FliJ is a soluble protein of the bacterial flagellar export machinery, and the version used as the target here comes from a Castellaniella species. The binder is a nanobody, a single antibody domain that meets its target mainly through three loops, CDR1, CDR2 and CDR3. Every structure and every outcome below is computed, so read each statement about binding as a forecast from a model, not a laboratory result.

Target sequence: MEKTQLDTLLRLKQEDCDQAGERLSALNARRTQAEAQLNQLNAYHQDYRERFQADAGHGLSAAKYANFHRFIATLEGAISQQNKAVAQLDGQVARQRQNWTAERRQLHAYETLQQRQTQQEAEQLQRREQREHDEIAARLLQAKAQER

Starting nanobody: QVQLQESGGGLVQAGGSLRLSCAASGGTSSLDAMAWFRQAPGKAREFAAGIMLSVSVTDYEDSVKGRFTISRDNAKNTMYLQMNSLKPEDTAVYYCAAGRDWGKMLDPGEGEADYWGKGTQVTVSS

Predicted complex (target, then binder):
Amino acid sequence: MEKTQLDTLLRLKQEDCDQAGERLSALNARRTQAEAQLNQLNAYHQDYRERFQADAGHGLSAAKYANFHRFIATLEGAISQQNKAVAQLDGQVARQRQNWTAERRQLHAYETLQQRQTQQEAEQLQRREQREHDEIAARLLQAKAQER
Amino acid sequence: QVQLQESGGGLVQAGGSLRLSCAASGGTSSLDAMAWFRQAPGKAREFAAGIMLSVSVTDYEDSVKGRFTISRDNAKNTMYLQMNSLKPEDTAVYYCAAGRDWGKMLDPGEGEADYWGKGTQVTVSS
């Protein structure tokens, strides 16, 4: 593989890896926010139940009792829906983490190929410079012998 | 102090639609909920629809569920009530309400919001 082609592929894979990481980070942020909303819903549910128990000590009409149960059912529905949203985001995070890991493995493979090519080029250059030095030294020795 | 201004009321034929607006101004960052209440002639004011502001949970009285939709424009601090399939029984003065105490404000039997609008008349003719 030509060096220019490998450098281009390595740059493209780095961009792919960066984009996969950004998507993973965004999904994690969404999951964290969804969990925070679930915690808030649970806190409201608990708070409303505690207030109802306190009010019950003062006496409650049939209408207030019915409204409590309707509202509690509404909150429980919202909590159930939010639990499903968090679970879906958990799955998306797990899948995107696998995608990101695969991209990193592929990037590493291209980095290894680039390192081998760079090493081979450095060795070839060193051997060329050594031959050039040997030729110069030989010419200098030949020139000195002719002066003798 | 929070101030609430309703608009959008009027006369409409049965089966028709109206959209009510409630613009909130003042110290609105302390609010936990907003709601619409309505009062028909000769009746007590009753809860119609409400929304918890921090988590966007909505709640509807059974008689309006499926026909009314509450929503909010956070950028404008405005709450809306889309009323579809209107019936003569929906005729009432509709009040915008807001509060810092979700449970207290949204108990239909108590209706004890911290702030109230002046109300807007909705009349549905047969």
């Amino acid at each position: 593989m030509e060096k220019t082609q490998l450098d281009t592929l390595l740059r493209l894979k780095q961009e792919d890896c960066d984009q996969a990481g950004e998507r993973l980070s965004a999904l994690n942020a969404r999951r964290t926010q969804a969990e925070a909303q679930l915690n808030q819903l649970n806190a409201y549910h608990q708070d409303y139940r505690e207030r109802f128990q306190a009010d019950a000590g003062h006496g409650l009409s049939a209408a207030k009792y019915a409204n409590f149960h309707r509202f509690i059912a509404t909150l429980e529905g919202a909590i159930s829906q939010q639990n499903k949203a968090v679970a879906q985001l958990d799955g998306q995070v797990a899948r995107q983490r696998q995608n990101w890991t695969a991209e990193r493995r592929q990037l590493h493979a291209y980095e290894t190929l680039q390192q081998r090519q760079t090493q081979q080029e450095a060795e070839q250059l060193q051997r060329r410079e050594q031959r050039e030095h040997d030729e110069i030294a030989a010419r200098l020795l030949q020139a000195k012998a002719q002066e003798r | 102090q929070v101030q609430l201004q309703e608009s959008g009321g009027g006369l409409v034929q049965a089966g028709g639609s109206l959209r009510l607006s409630c613009a909130a101004s003042g110290g609105t960052s302390s609010l936990d909920a907003m709601a619409w209440f309505r009062q028909a002639p000769g009746k007590a004011r009753e809860f119609a629809a409400g929304i918890m502001l921090s988590v966007s949970v909505t709640d509807y009285e059974d008689s309006v569920k499926g026909r009314f939709t509450i929503s909010r424009d956070n950028a404008k601090n405005t709450m809306y009530l889309q009323m579809n399939s209107l019936k003569p029984e929906d005729t009432a003065v509709y009040y915008c309400a807001a509060g810092r105490d979700w449970g207290k404000m949204l108990d239909p039997g108590e209706g004890e919001a911290d702030y109230w609008g002046k109300g807007t008349q909705v009349t549905v003719s047969s």

Residues are numbered straight along each chain, not by an antibody scheme.

The site lies on helical stretches of the target. Gln40, Leu41, Tyr44 and Arg51 line one part; Asn67, Arg70, Phe71 and Thr74 line another. It is a mixed surface, with greasy and aromatic patches broken up by positive charges and polar groups. In the starting model, binder Asp59 pairs with target Arg70, binder Asp101 pairs with target Arg51, and binder Met52, Val55, Trp102 and Leu106 supply nonpolar contact. This starting nanobody is the first reference; a mutant replaces it only if it is predicted to bind better.

Trial 1: positions 32, 52, 101 and 102

This mutant combines aspartate 32 to asparagine, methionine 52 to phenylalanine, aspartate 101 to tryptophan and tryptophan 102 to tyrosine. In the reference, Asp32 hydrogen-bonds to target Tyr44, Met52 rests against the same tyrosine, Asp101 forms a salt bridge with Arg51, and Trp102 covers Phe71. The predicted effect of the four substitutions on binding is detrimental, so the reference stays. The model cannot place the mutant reliably, so there are no new contacts to interpret. Losing the negative charge facing Arg51 may contribute, but the changes cannot be separated.

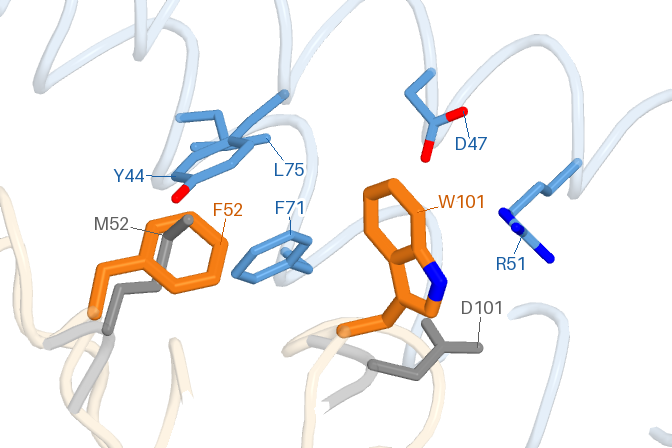
Methionine 52 to phenylalanine and aspartate 101 to tryptophan near target Tyr44, Arg51 and Phe71, with the old side chains gray, the new ones orange and the target blue. These views use one predicted model apiece and draw its polar contacts as dashes; the text follows the consensus of the predictions, so the two can differ.

Trial 2: positions 101 and 104

Here aspartate 101 to tyrosine joins lysine 104 to glutamine, both in CDR3. Asp101 holds its salt bridge with target Arg51, while Lys104 only grazes that arginine. Introducing the pair is predicted to leave binding to the target about intact, and the reference is kept. Tyr101 now lies against Arg51, and Gln104 has no lasting contact. An aromatic ring can stack on an arginine, which may offset the lost charge pair.

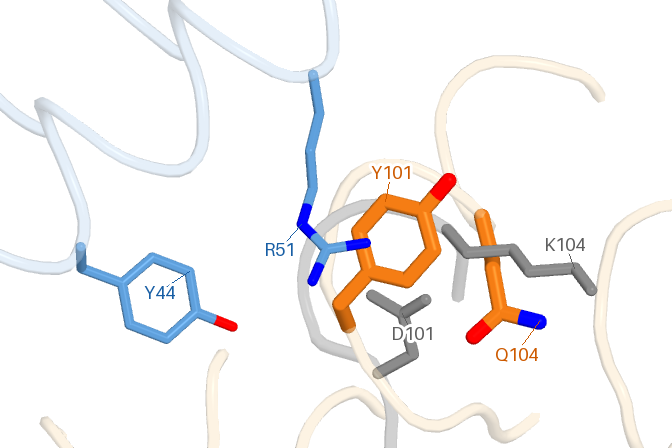
Aspartate 101 to tyrosine and lysine 104 to glutamine, beside target Tyr44 and Arg51.

Trial 3: position 108

The single substitution is proline 108 to leucine, late in CDR3, where the proline sits against target Asn67. It likely makes the nanobody a tighter binder than the reference, by prediction, and Leu108 is carried forward. The leucine still rests on Asn67. Elsewhere, the backbone of Val55 gains a hydrogen bond to Gln37, and Trp102 now also covers Tyr44. Leucine lacks proline's rigid ring, so the loop may have more freedom to settle.

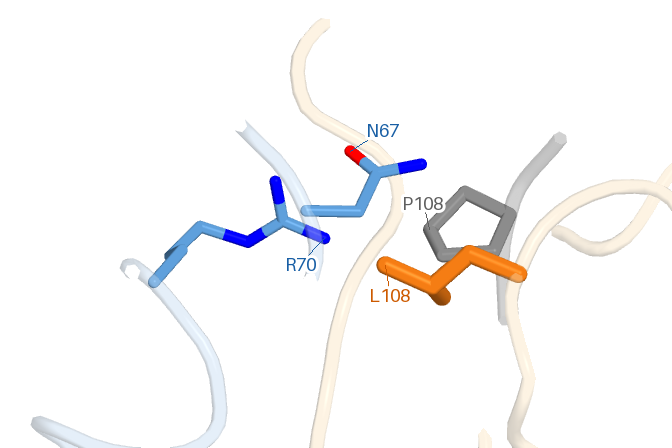
Proline 108 to leucine, with target Asn67 and Arg70.

Trial 4: positions 32, 54, 59 and 108

Four substitutions arrive together: aspartate 32 to valine, serine 54 to asparagine, aspartate 59 to tyrosine and leucine 108 to histidine. In the reference, Asp32 bonds to target Tyr44, Ser54 to Gln40 and Tyr44, Asp59 pairs with Arg70 and lies on Phe71, and Leu108 rests on Asn67. Predicted target engagement is comparable to the reference, which stays in place. Val32 and His108 make only slight contact, and Asn54 keeps just the Tyr44 bond. Tyr59, however, spreads over Arg70, Phe71 and Thr74 and bonds to Asn67, so its large, partly polar ring may compensate for losses elsewhere.

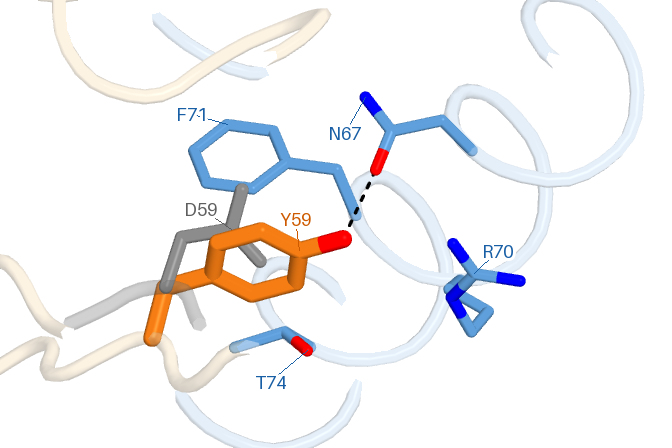
Aspartate 59 to tyrosine, among target Asn67, Arg70, Phe71 and Thr74.

Trial 5: position 106

Leucine 106 to valine trims one CDR3 side chain. In the current reference, Leu106 has no lasting contact with the target. Judged against that reference, the substitution confers diminished binding in the prediction, and Leu106 is retained. Val106 itself just brushes Asn67. The larger differences lie elsewhere: Trp102 loses Tyr44 and Tyr48, and the Val55 backbone loses Gln37. The smaller side chain may support the loop less well, though the contacts do not show this directly.

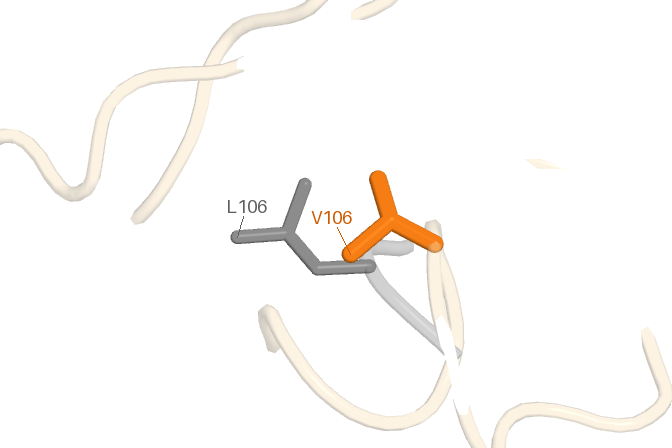
Leucine 106 to valine, with no target residue close enough to be drawn.

Trial 6: positions 52, 54, 103 and 108

The changes are methionine 52 to tyrosine, serine 54 to methionine, glycine 103 to glutamine and leucine 108 to serine. Met52 covers target Tyr44 and Phe71, Ser54 bonds to Gln40 and Tyr44, Gly103 lies at the edge of Arg51, and Leu108 rests on Asn67. The predicted effect on the binder's hold is much looser, and the reference stands. No trustworthy placement emerges, so the contacts cannot say which substitution matters most. Swapping Ser54 for methionine does remove a hydroxyl that was bonding to the target.

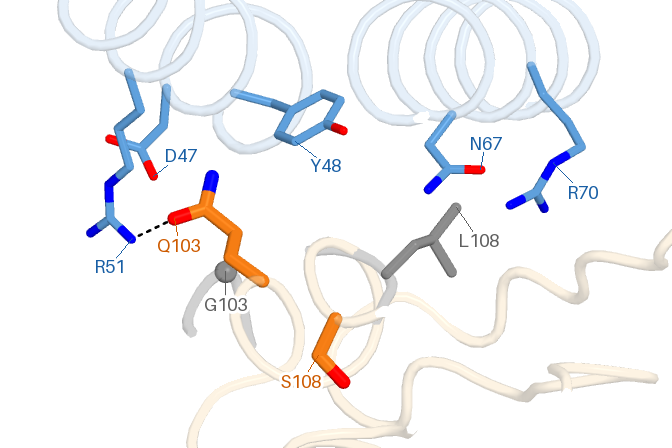
Glycine 103 to glutamine and leucine 108 to serine, near target Tyr48, Arg51 and Asn67.

Trial 7: positions 101 and 108

This mutant carries aspartate 101 to leucine and leucine 108 to isoleucine. Asp101 is again the partner of target Arg51, and Leu108 lies on Asn67. The predicted effect of the pair on binding is detrimental, so neither is kept. Leu101 still touches Arg51 but cannot form a salt bridge, a likely part of the loss. Ile108 has only faint contact with Asn67 and Arg70. The whole binder also shifts, and Asp32 loses its bond to Tyr44 while Asp59 no longer covers Phe71.

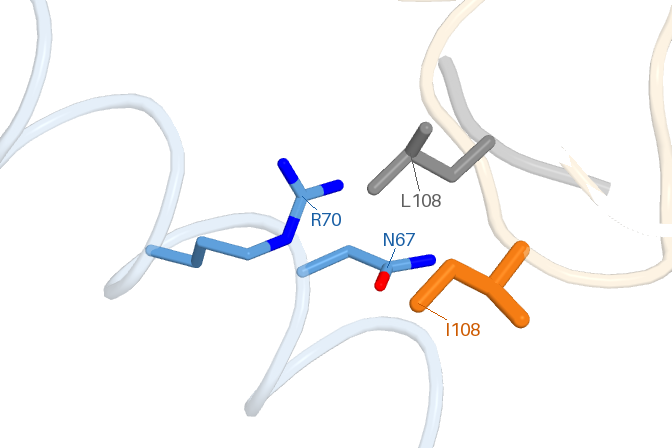
Leucine 108 to isoleucine, beside target Asn67 and Arg70.

Trial 8: positions 55 and 59

Two CDR2 substitutions are made: valine 55 to tyrosine and aspartate 59 to glutamate. Val55 nestles against target Gln40, Leu41 and Tyr44, with its backbone bonded to Gln37; Asp59 pairs with Arg70 and touches Phe71. Introducing both is predicted to lower binding to the target severely, and the reference is unchanged. The model finds no dependable arrangement. Tyrosine is much bulkier than valine and may not fit where Val55 sits, but glutamate's longer side chain could also be at fault.

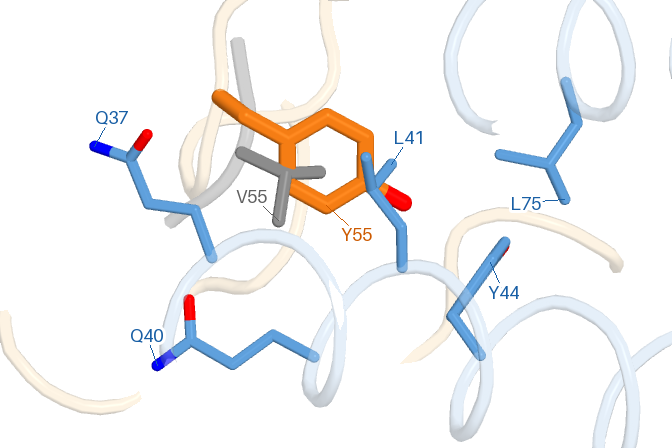
Valine 55 to tyrosine, among target Gln37, Gln40, Leu41 and Tyr44.

Trial 9: position 52

Now methionine 52 to tyrosine is tested alone. The methionine lies across target Tyr44 and Phe71. The substitution likely makes the nanobody a far looser binder than the reference, according to the prediction, and Met52 stays. Again the mutant has no reliable placement. A stiff ring probably adapts less easily than methionine's flexible chain to the space between these two aromatics. Because nothing else changes, this loss belongs to position 52.

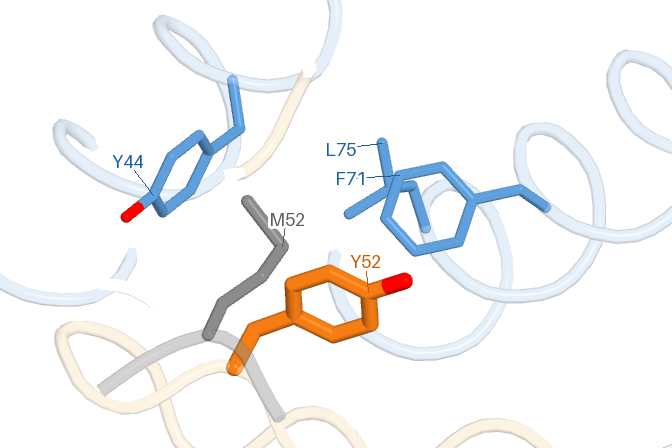
Methionine 52 to tyrosine, with target Tyr44, Phe71 and Leu75.

Trial 10: positions 102, 103, 105 and 108

Four CDR3 substitutions come together: tryptophan 102 to phenylalanine, glycine 103 to serine, methionine 105 to phenylalanine and leucine 108 to glycine. Trp102 covers target Tyr44, Tyr48 and Phe71; Gly103 skims Arg51; Met105 has no lasting contact; Leu108 rests on Asn67. Predicted target engagement improves relative to the reference, and all four are carried forward. The binder shifts. Phe102 keeps Phe71, and its backbone bonds to Tyr44. Ser103 bonds to Arg51, touches Tyr48 and adds a backbone bond to Tyr44, while Phe105 still has no steady partner. Serine's added polar group may help at Arg51, but the credit is shared.

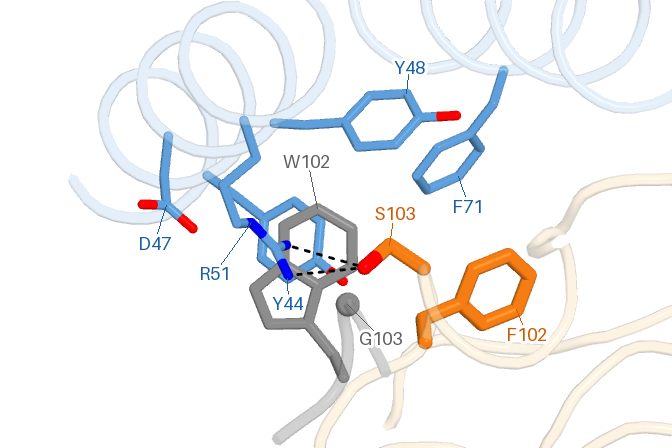
Tryptophan 102 to phenylalanine and glycine 103 to serine, near target Tyr44, Tyr48, Arg51 and Phe71.

Trial 11: positions 59 and 108

Aspartate 59 to alanine is paired with glycine 108 to tryptophan. In the new reference, Asp59 pairs with target Arg70, bonds to Thr74 and covers Phe71, while Gly108 lightly meets Lys64 and Asn67. Judged against the reference, the pair confers severely diminished binding in the prediction, and neither is kept. Ala59 still touches Arg70 and Phe71 but loses the salt bridge and the Thr74 bond, as expected of a side chain with no charge or polar group. Trp108 gains little for its size, and the binder shifts again.

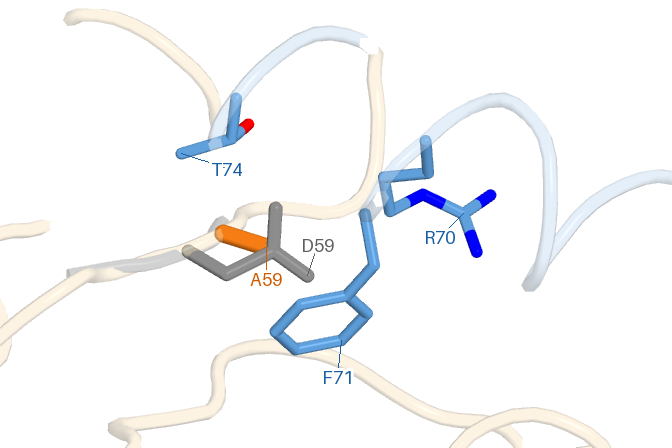
Aspartate 59 to alanine, beside target Arg70, Phe71 and Thr74.

Trial 12: positions 54, 59, 102 and 103

The set is serine 54 to asparagine, aspartate 59 to glutamate, phenylalanine 102 to threonine and serine 103 to alanine. Ser54 now only skims target Gln37 and Gln40. Asp59 holds Arg70 and Thr74, Phe102 covers Phe71, and Ser103 bonds to Arg51. The predicted effect on the binder's hold is much looser, so the reference remains. Asn54 gains a bond to Tyr44, but Glu59 loses the salt bridge, Thr102 barely reaches Tyr44, and Ala103 keeps contact without hydrogen bonds. Losing the aromatic ring at 102 is one plausible contributor among several.

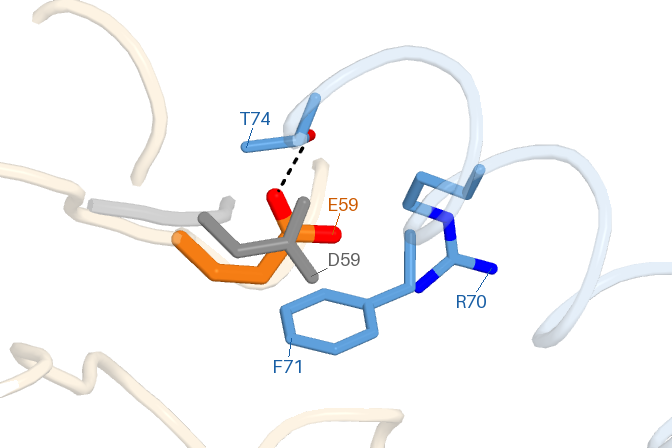
Aspartate 59 to glutamate, with target Arg70, Phe71 and Thr74.

Trial 13: positions 104 and 106

Lysine 104 to leucine accompanies leucine 106 to valine, the latter retried on a changed CDR3. Lys104 has no lasting target contact; Leu106 touches target Asn67 and Phe71, with a backbone bond to Asn67. The predicted effect of the pair on binding is favorable, and both become part of the reference. Val106 keeps its backbone bond and now covers Tyr48, Phe68 and Phe71, a nonpolar side chain meeting an aromatic patch. Leu104 touches nothing steadily, so its share is unclear. Ser54 also regains Tyr44, and Met52 reaches Leu75.

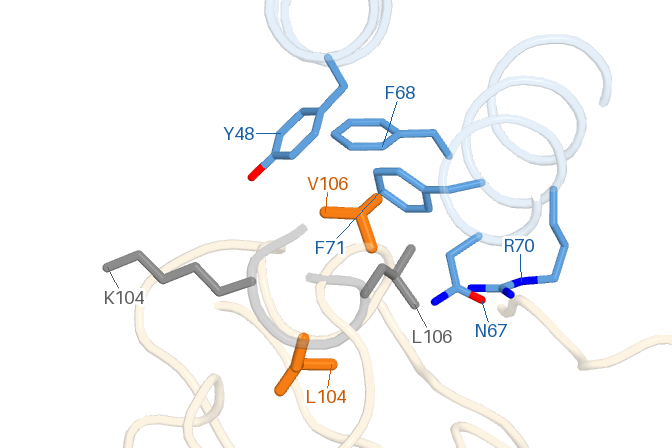
Lysine 104 to leucine and leucine 106 to valine, near target Tyr48, Asn67, Phe68 and Phe71.

Trial 14: position 105

Phenylalanine 105 to threonine is a lone substitution. In this reference, Phe105 lies on target Phe71, and its backbone bonds to Arg70. Introducing threonine is predicted to lower binding to the target by a large margin, and Phe105 stays. The mutant cannot be placed with confidence. Threonine is small and has no aromatic ring to set against Phe71, which likely matters here.

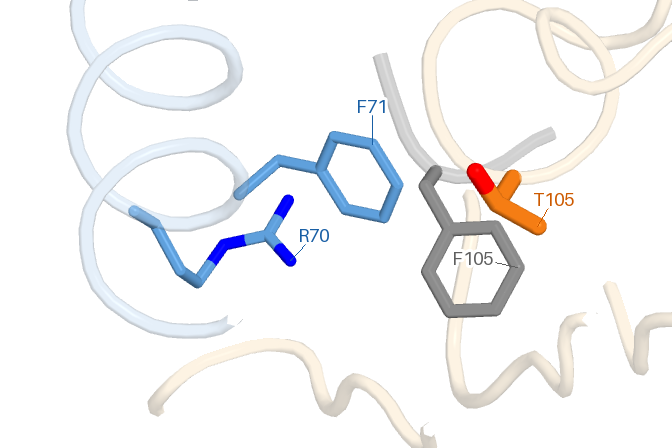
Phenylalanine 105 to threonine, beside target Arg70 and Phe71.

Trial 15: positions 54 and 102

Serine 54 to phenylalanine joins phenylalanine 102 to arginine. Ser54 bonds to target Tyr44; Phe102 covers Tyr44, Tyr48 and Phe71, with a backbone bond to Tyr48. The two substitutions likely make a far looser binder than the reference, again by prediction, and are dropped. Phe54 makes only glancing contact. Arg102 forms a salt bridge with target Asp47 but loses Phe71 and sits near Arg51, where two positive charges repel. That clash may outweigh the new pairing.

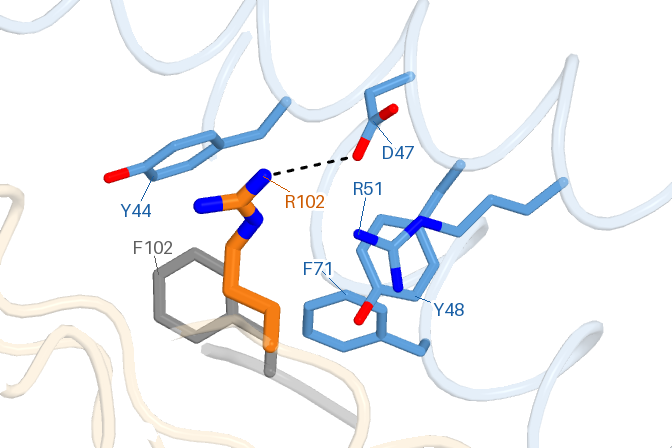
Phenylalanine 102 to arginine, among target Tyr44, Asp47, Tyr48, Arg51 and Phe71.

Trial 16: positions 106 and 110

Valine 106 to leucine is combined with glutamate 110 to glycine. Val106 covers target Tyr48, Phe68 and Phe71 and holds Asn67 through its backbone; Glu110 has no lasting contact. Predicted target engagement is reduced relative to the reference, which is kept. Leu106 reproduces all of valine's contacts, and Gly110 touches nothing. Asp107 loses its salt bridge with Lys64, a possible cause, but the contacts do not reveal which substitution is responsible.

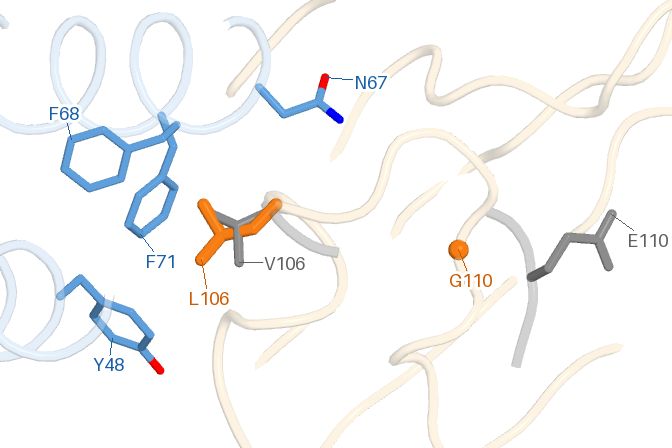
Valine 106 to leucine and glutamate 110 to glycine, near target Tyr48, Asn67, Phe68 and Phe71.

Trial 17: positions 52, 54, 105 and 106

The last mutant combines methionine 52 to phenylalanine, serine 54 to proline, phenylalanine 105 to tryptophan and valine 106 to phenylalanine. Met52 spans target Tyr44, Phe71 and Leu75; Ser54 bonds to Tyr44; Phe105 covers Phe71; Val106 covers Tyr48, Phe68 and Phe71. Judged against the reference, the set confers severely diminished binding in the prediction. Phe52 keeps only Phe71, Pro54 loses its bond, and Phe106 keeps only Phe68. Trp105 still covers Phe71, but its backbone bond moves to Asn67. The added bulk may disturb a close fit, though no single change can be blamed.

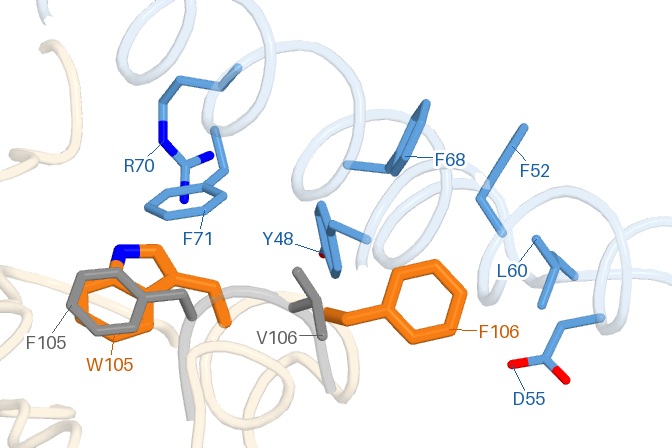
Phenylalanine 105 to tryptophan and valine 106 to phenylalanine, near target Tyr48, Phe68, Arg70 and Phe71.

The overall best is therefore the mutant from trial 13. It differs from the start at positions 102, 103, 104, 105, 106 and 108, all in CDR3, and is predicted to bind far better, with moderate confidence in the modelled interface.

Final nanobody: QVQLQESGGGLVQAGGSLRLSCAASGGTSSLDAMAWFRQAPGKAREFAAGIMLSVSVTDYEDSVKGRFTISRDNAKNTMYLQMNSLKPEDTAVYYCAAGRDFSLFVDGGEGEADYWGKGTQVTVSS

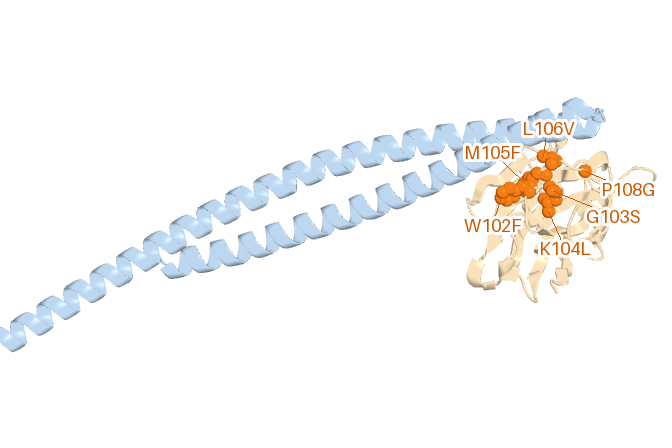
The whole final complex, with the target pale blue, the nanobody pale orange and the side chains that differ from the start as orange spheres.

What this target wants from a binder

The predictions favor a nonpolar CDR3 surface against target Tyr44, Tyr48, Phe68 and Phe71, framed by a few well-placed polar contacts. Phenylalanine suits positions 102 and 105. Threonine at 105 is costly by itself, while threonine or arginine at 102 appears only in losing combinations. Valine suits 106 in the final loop, yet the same residue was unfavorable in an earlier one, so its value depends on its neighbors.

In CDR2, keep a flexible methionine at 52: tyrosine fails there alone, and phenylalanine appears only in losing sets. Keep compact valine at 55, where tyrosine was tried only alongside another change. Serine at 54 can bond to Tyr44, and no replacement improved a design, though all were tested in combinations. Aspartate at 59 answers Arg70 and Thr74; alanine and glutamate accompany large losses, while tyrosine was tolerated in one mixed set.

Asp107 offers a negative charge to Lys64 and is worth preserving. Position 108 touches little in the final design, where glycine serves, though leucine helped earlier. The early salt bridge from Asp101 to Arg51 is absent from the final interface, so it does not look essential. Above all, avoid bulky rings in the close-fitting CDR2 positions and positive charge near Arg51, and retest a substitution when the loop around it changes.